Designing a minibinder against a Streptosporangiaceae carrier domain-containing protein

The target is a carrier domain-containing protein from Streptosporangiaceae, or possibly one domain of it.

Target sequence: MTTTTTSGLRMRLAELASAASEQEVGVDEILAAPDSLSALGVTSLALLRLLDAVESEFQVYVDLEENPSLMDNIDDLAAYITESSPEPV

Starting binder sequence: SNEIEEKKALKKEVLSFLEEAASSGKPEEIRSMLKALIEKLRKTDAADAAAVLARFVRAFIREILD

A model of the two together, with the target as the first chain:
Amino acid sequence: MTTTTTSGLRMRLAELASAASEQEVGVDEILAAPDSLSALGVTSLALLRLLDAVESEFQVYVDLEENPSLMDNIDDLAAYITESSPEPV
Amino acid sequence: SNEIEEKKALKKEVLSFLEEAASSGKPEEIRSMLKALIEKLRKTDAADAAAVLARFVRAFIREILD
Repeated sequence: MTTTTTSGLRMRLAELASAASEQEVGVDEILAAPDSLSALGVTSLALLRLLDAVESEFQVYVDLEENPSLMDNIDDLAAYITESSPEPV
Repeated sequence: SNEIEEKKALKKEVLSFLEEAASSGKPEEIRSMLKALIEKLRKTDAADAAAVLARFVRAFIREILD
């Protein structure tokens, strides 16, 4: 049961980010302060896990070459996925 | 073209390497292996993507050293 609404996507990204941190950072913490995952204690390995999970689940390429802090802000990442999605939802 | 697929494959290779390093118990061996990975990344044709990934590897090294 998966929806791709704006609030659904934001929730999914928070879930993916929390899982990437091995639940060291909670979904509610991420949703409350989405500006900087690294400030919440998400490590470089966890950020790379998140990036890989996003690319696999949404079938996109996240171009960090042009936007190196993109995955550190889940709202910016959500907007990027929406623009890059192969099907509008 | 295949450039995007090559960049995704490079990322998965680096991620797999970092996952393996994180589960190892020998920090000095891990450091030496990660320095070799950084040198490999400097030689890849996908230089911009490799530079970003090298930053992740260097950050990982700092994190395990505290």

All structures and outcomes here are computed predictions, not laboratory measurements.

The first mutant carries L15Y, in helix 1 of the binder, where leucine lies against the target's L48, R49 and D52. It scores below the starting design, which remains the parent sequence. Tyrosine keeps those neighbours and also reaches target L45, so the contacts alone do not explain the loss. Its bulky, polar-tipped ring may fit less well than leucine.

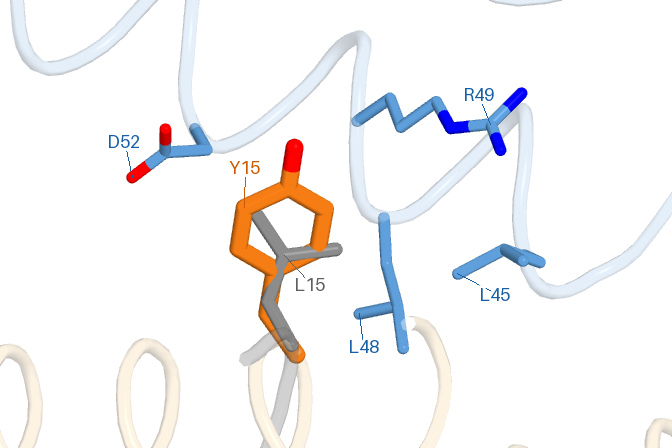
Binder mutation L15Y beside target L45, L48, R49 and D52, with the old side chain in gray, the new one in orange and target residues in blue. Throughout, dashed lines are the polar contacts of just the one model drawn; the description keeps to bonds found in a majority of the models.

The next mutant combines K7R and K12R in helix 1 with R55Q in helix 3. Binder K7 rests on target Y61 and forms a salt bridge with E65, K12 pairs with target D52, and R55 grazes target P68. The result is a predicted gain, and this becomes the parent sequence. Both arginines keep the lysines' contacts, R12 adds a hydrogen bond to target S56, and Q55 makes no lasting contact. Arginine's wider scope for hydrogen bonding may be the advantage, though no single mutation can be credited.

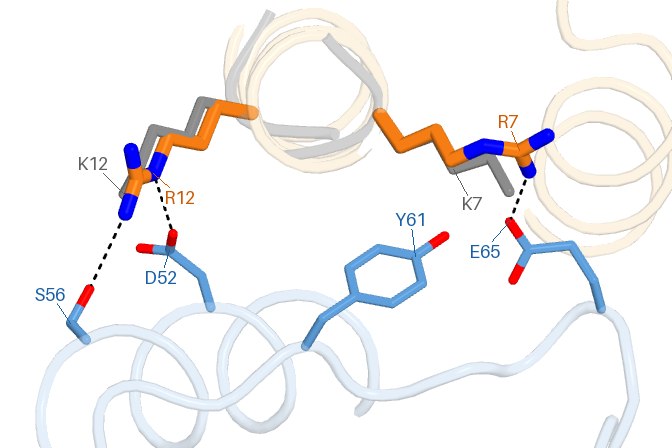
Binder mutations K7R and K12R with target D52, S56, Y61 and E65.

R7Q, A22P and E63A come together. Binder R7 meets target Y61 and E65, A22 in helix 1 brushes target L45, and E63 in helix 3 lies against target T43 and hydrogen bonds to the backbone and side chain of S44. Predicted binding is much weaker. The binder can no longer be placed reliably, so new contacts cannot be read. Removing charged side chains while putting proline into a helix could disturb both interface and fold.

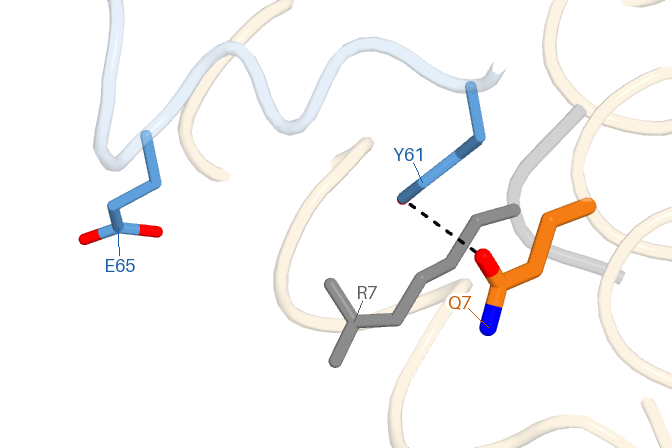
Binder mutation R7Q with target Y61 and E65.

R7Y, K8N and A22D all fall in helix 1. Binder R7 pairs with target E65, K8 touches target E55 and Y61 and bonds to the V60 backbone, and A22 skims target L45. Predicted binding is essentially unchanged, and the parent sequence stays. Y7 trades the salt bridge for a hydrogen bond to target E55, N8 nearly leaves the interface, and D22 settles against target L45. Binder K11 also gains a salt bridge to target D52 but loses its bond to the V62 backbone, so gains and losses may cancel.

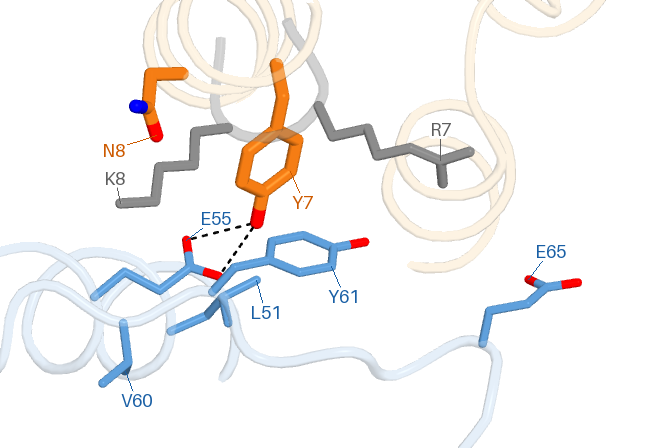
Binder mutations R7Y and K8N with target L51, E55, V60, Y61 and E65.

F56M replaces a helix 3 ring that sits among the target's S44, L47, L48, L64 and M71. This mutation alone brings a large predicted loss. Methionine still reaches target L47, L48 and M71 but not S44 or L64, and binder K8 and K11 lose contacts too. This hydrophobic patch seems to need a broad, rigid ring, which a slender, flexible chain cannot imitate.

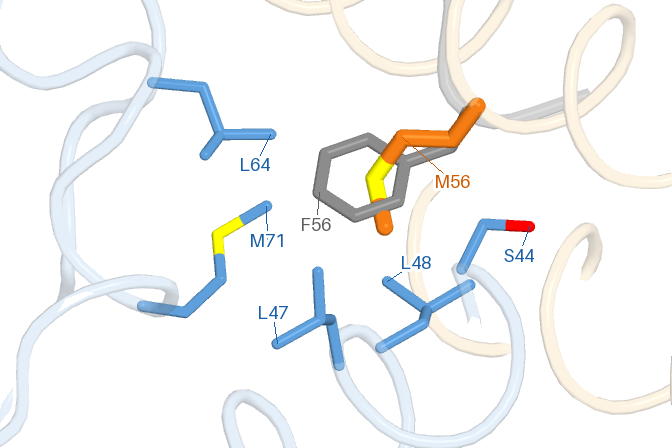
Binder mutation F56M with target S44, L47, L48, L64 and M71.

Consider E19D, A59V and E63Y. Binder E19, in helix 1, touches target L45 and pairs with R49, while in helix 3 A59 grazes target S44 and E63 hydrogen bonds to it. The mutant scores far below the parent sequence. D19 keeps the salt bridge but loses target L45, V59 meets target S44, L48 and M71, and Y63 stays near target T43 and S44 without hydrogen bonding. The binder shifts, and its R7 loses the bridge to target E65. Added bulk may be pushing helix 3 out of place.

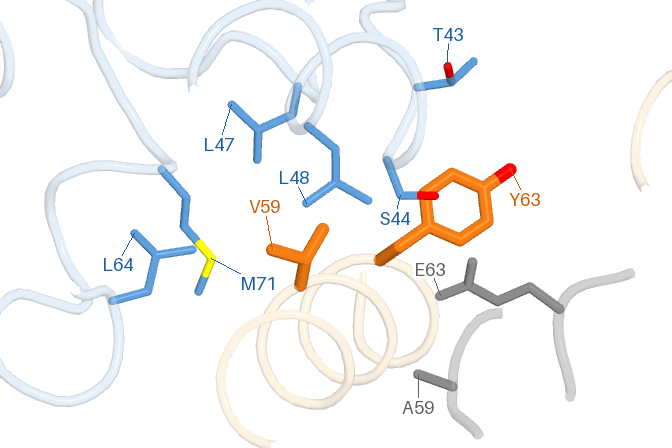
Binder mutations E63Y and A59V, with the old binder laid onto the new pose, beside target T43, S44, L47, L48, L64 and M71.

Another mutant joins R7K and E19D with A49T in helix 3. Beforehand, binder R7 and A49 both contact target E65, and E19 spans target L45 and R49. The combination is expected to hurt. K7 pairs with target D63 as well as E65, but D19 again loses target L45, and T49 only skims target D63 and E65. Poorer packing may outweigh the added charge pairing.

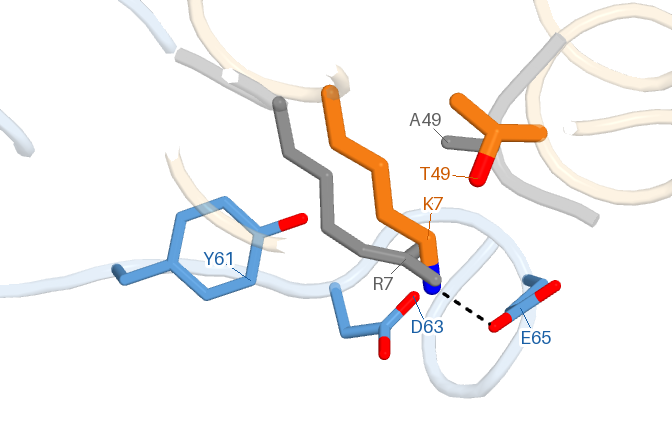
Binder mutations R7K and A49T with target Y61, D63 and E65.

R7K is then combined with D48E and V52I, both in helix 3. All the old residues touch target E65, with R7 also on target Y61 and V52 on target L64. Predicted binding is weaker. K7 keeps its partners, E48 still holds a negative charge beside the acidic target E65, and I52 touches only target L64. Binder K8 also loses its backbone hydrogen bond. These modest changes point to no clear cause.

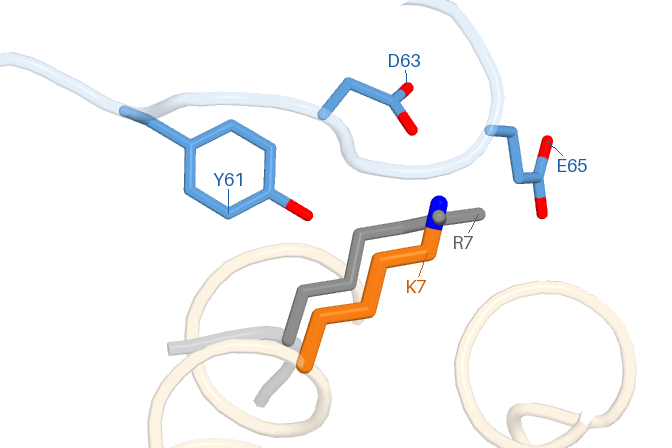
Binder mutation R7K with target Y61, D63 and E65.

Next come K11V, L15M and E63D. Binder K11, in helix 1, lies along target L51 and Y61, pairs with E55 and bonds to the V62 backbone. Binder L15 covers target L48, R49 and D52, and E63 holds target T43 and S44. The set is predicted to impair binding severely. V11 reaches only target L48, whereas M15 keeps leucine's neighbours and D63 keeps the hydrogen bonds with less packing. Losing the long cationic side chain is a plausible cause, even though binder R7 leaves target E65 to take over E55 and V62.

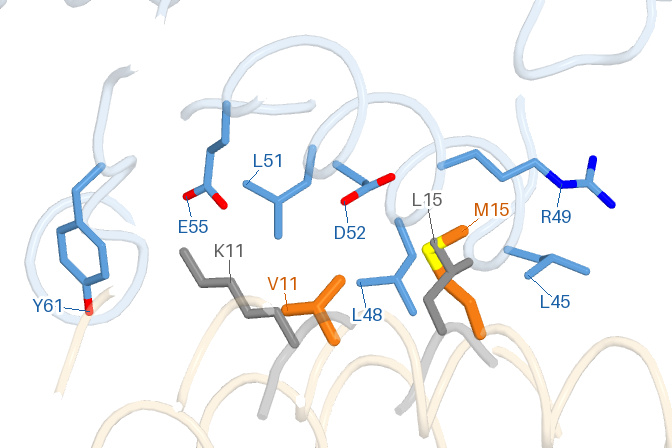
Binder mutations L15M and K11V with target L45, L48, R49, L51, D52, E55 and Y61.

K11R changes only that lysine, with its contacts to target L51, E55, Y61 and V62. It is predicted to improve binding and joins the parent sequence. Arginine keeps all those contacts, adding a salt bridge to target E65 and a hydrogen bond to Y61. Binder D48 also no longer puts its charge close to target E65. The broad guanidinium group appears well suited to a site flanked by acidic residues.

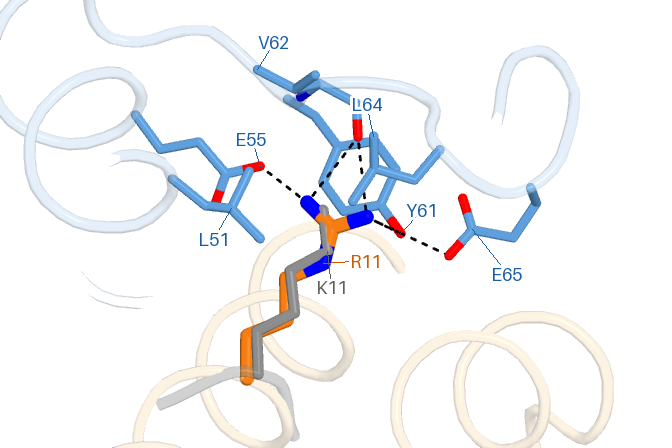
Binder mutation K11R with target L51, E55, Y61, V62, L64 and E65.

A49T, V52I and F56M all alter helix 3, where A49 touches target E65, V52 touches target L64 and E65, and F56 now sits against target S44, L47 and L64. A large predicted loss follows. T49 hydrogen bonds to target E65 and I52 keeps valine's partners, but M56 gives up target L47 and L64 for L48, with a bond from its backbone to S44. The loss seen with F56M alone makes the missing ring the leading suspect.

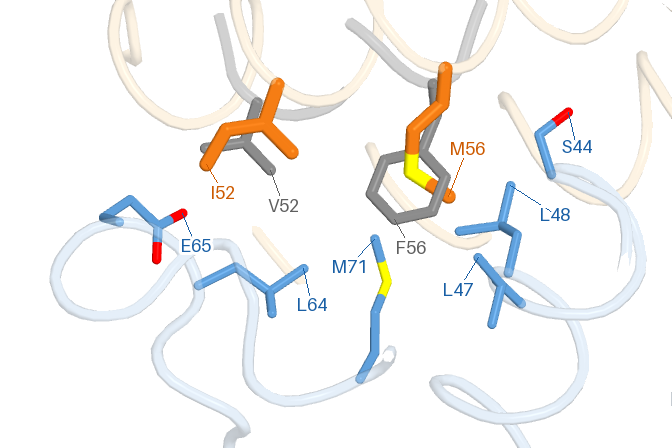
Binder mutations F56M and V52I with target S44, L47, L48, L64, E65 and M71.

A49T on its own enlarges the alanine lying against target E65. It scores below the parent sequence. Threonine keeps that contact and adds a hydrogen bond, so the contacts do not account for the result. One possibility is that a beta-branched residue suits this helical position less well than alanine.

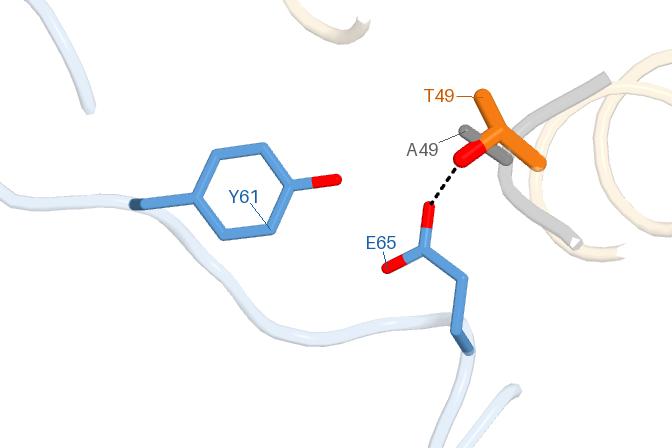
Binder mutation A49T with target Y61 and E65.

Now take K8T, A49T and A59R. Binder K8 engages target E55, V60 and Y61, A49 touches target E65, and A59 just reaches target S44. Together they are expected to hurt. T8 retains only a faint contact with target Y61, and T49 again bonds to target E65. R59 lies against target S44 and hydrogen bonds to S38 and the V42 backbone. A49T is unfavorable by itself and K8T removes contacts, so any benefit from R59 could be masked.

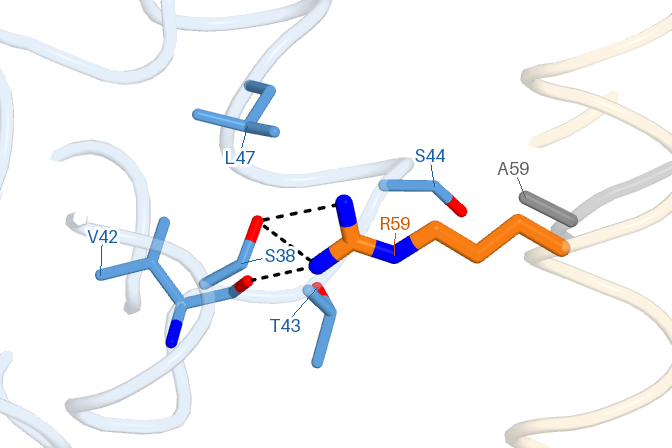
Binder mutation A59R with target S38, V42, T43, S44 and L47.

E63A alone removes the glutamate that touches target T43 and hydrogen bonds to S44. Predicted binding is weaker. Alanine makes no persistent contact, which suggests that the carboxylate is useful where the target's loop enters a helix, a place where backbone amides often lack partners. The loss is smaller than when R7Q and A22P accompany it in the earlier parent sequence, so one or both probably add harm.

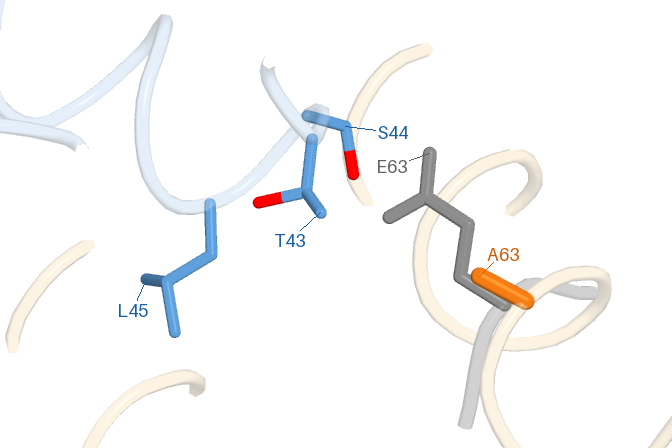
Binder mutation E63A with target T43, S44 and L45.

A21M, A22H and A59R each replace an alanine. Binder A21, in helix 1, has no stable target contact, while A22 brushes target L45 and A59 target S44. The mutant scores above the parent sequence and replaces it. M21 stays off the target, H22 rests against target L45, and R59 again reaches target S38, V42 and S44. Extending the interface at positions 22 and 59 is the likely benefit, although no mutation is isolated here.

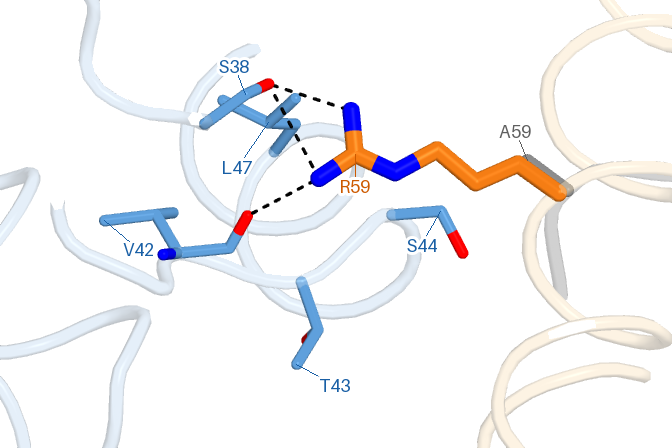
Binder mutation A59R beside target S38, V42, T43, S44 and L47.

I4L, A49I and F60Y follow. Binder I4, in helix 1, lies on target Y61, while in helix 3 A49 now only grazes target E65 and F60 skims target S44 and L45. Predicted binding is much weaker, and the parent sequence is kept. L4 stays on target Y61, I49 presses against target E65, and Y60 meets target L45 and bonds through its backbone to S44. However, binder R11 loses its bridge to target E65, binder D48 brings its negative charge near that glutamate, and binder V14 loses target L48. Bulk at position 49 may upset this charge arrangement, though the other mutations could contribute.

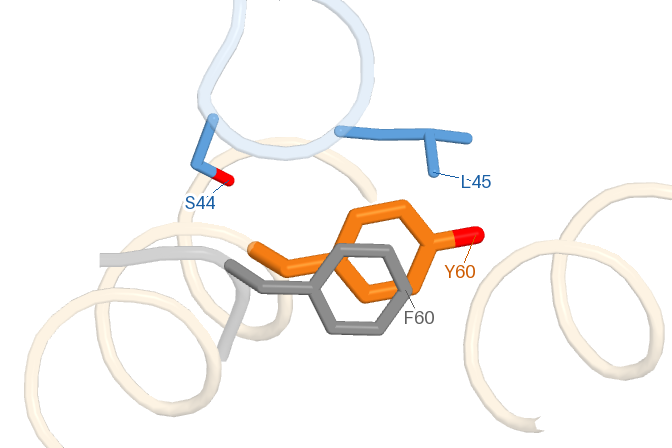
Binder mutation F60Y with target S44 and L45.

The best design overall carries K7R, K11R, K12R, A21M, A22H, R55Q and A59R. It scores far above the starting design, and its interface is predicted with confidence.

Final binder sequence: SNEIEERKALRREVLSFLEEMHSSGKPEEIRSMLKALIEKLRKTDAADAAAVLAQFVRRFIREILD

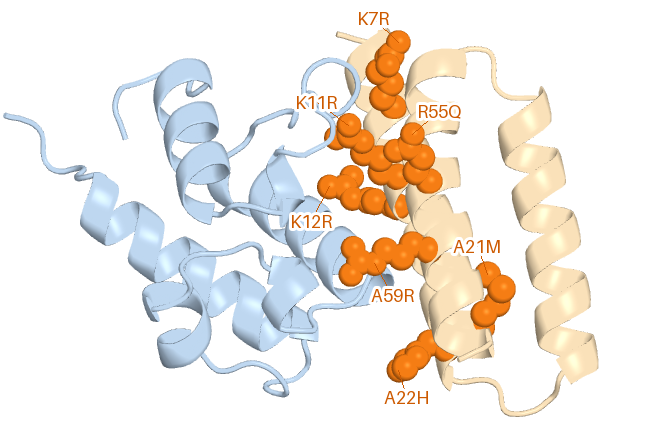
The whole final complex, with the target in pale blue, the binder in pale orange and side chains that differ from the start as orange spheres.

The predictions favor long, positive side chains on binder helix 1, facing the target's D52, E55, Y61 and E65. Arginine at 11 has the clearest support, alongside arginines at 7 and 12 and lysine at 8. The target's hydrophobic patch around L47, L48 and L64 is best served by phenylalanine at binder position 56, with leucine at 15 and valine at 52. Glutamate at 63 holds target S44, and glutamate at 19 reaches both target L45 and R49. Histidine at 22 and arginine at 59 extend the interface, though their support comes only from a combined mutant.

The predictions argue against methionine at binder position 56, tyrosine at 15, alanine at 63 and beta-branched residues at 49. Less directly, they disfavor shortening the side chains at 11 or 19 and placing proline in helix 1. An added contact is not enough by itself, since both L15Y and A49T gain one and still give a predicted loss.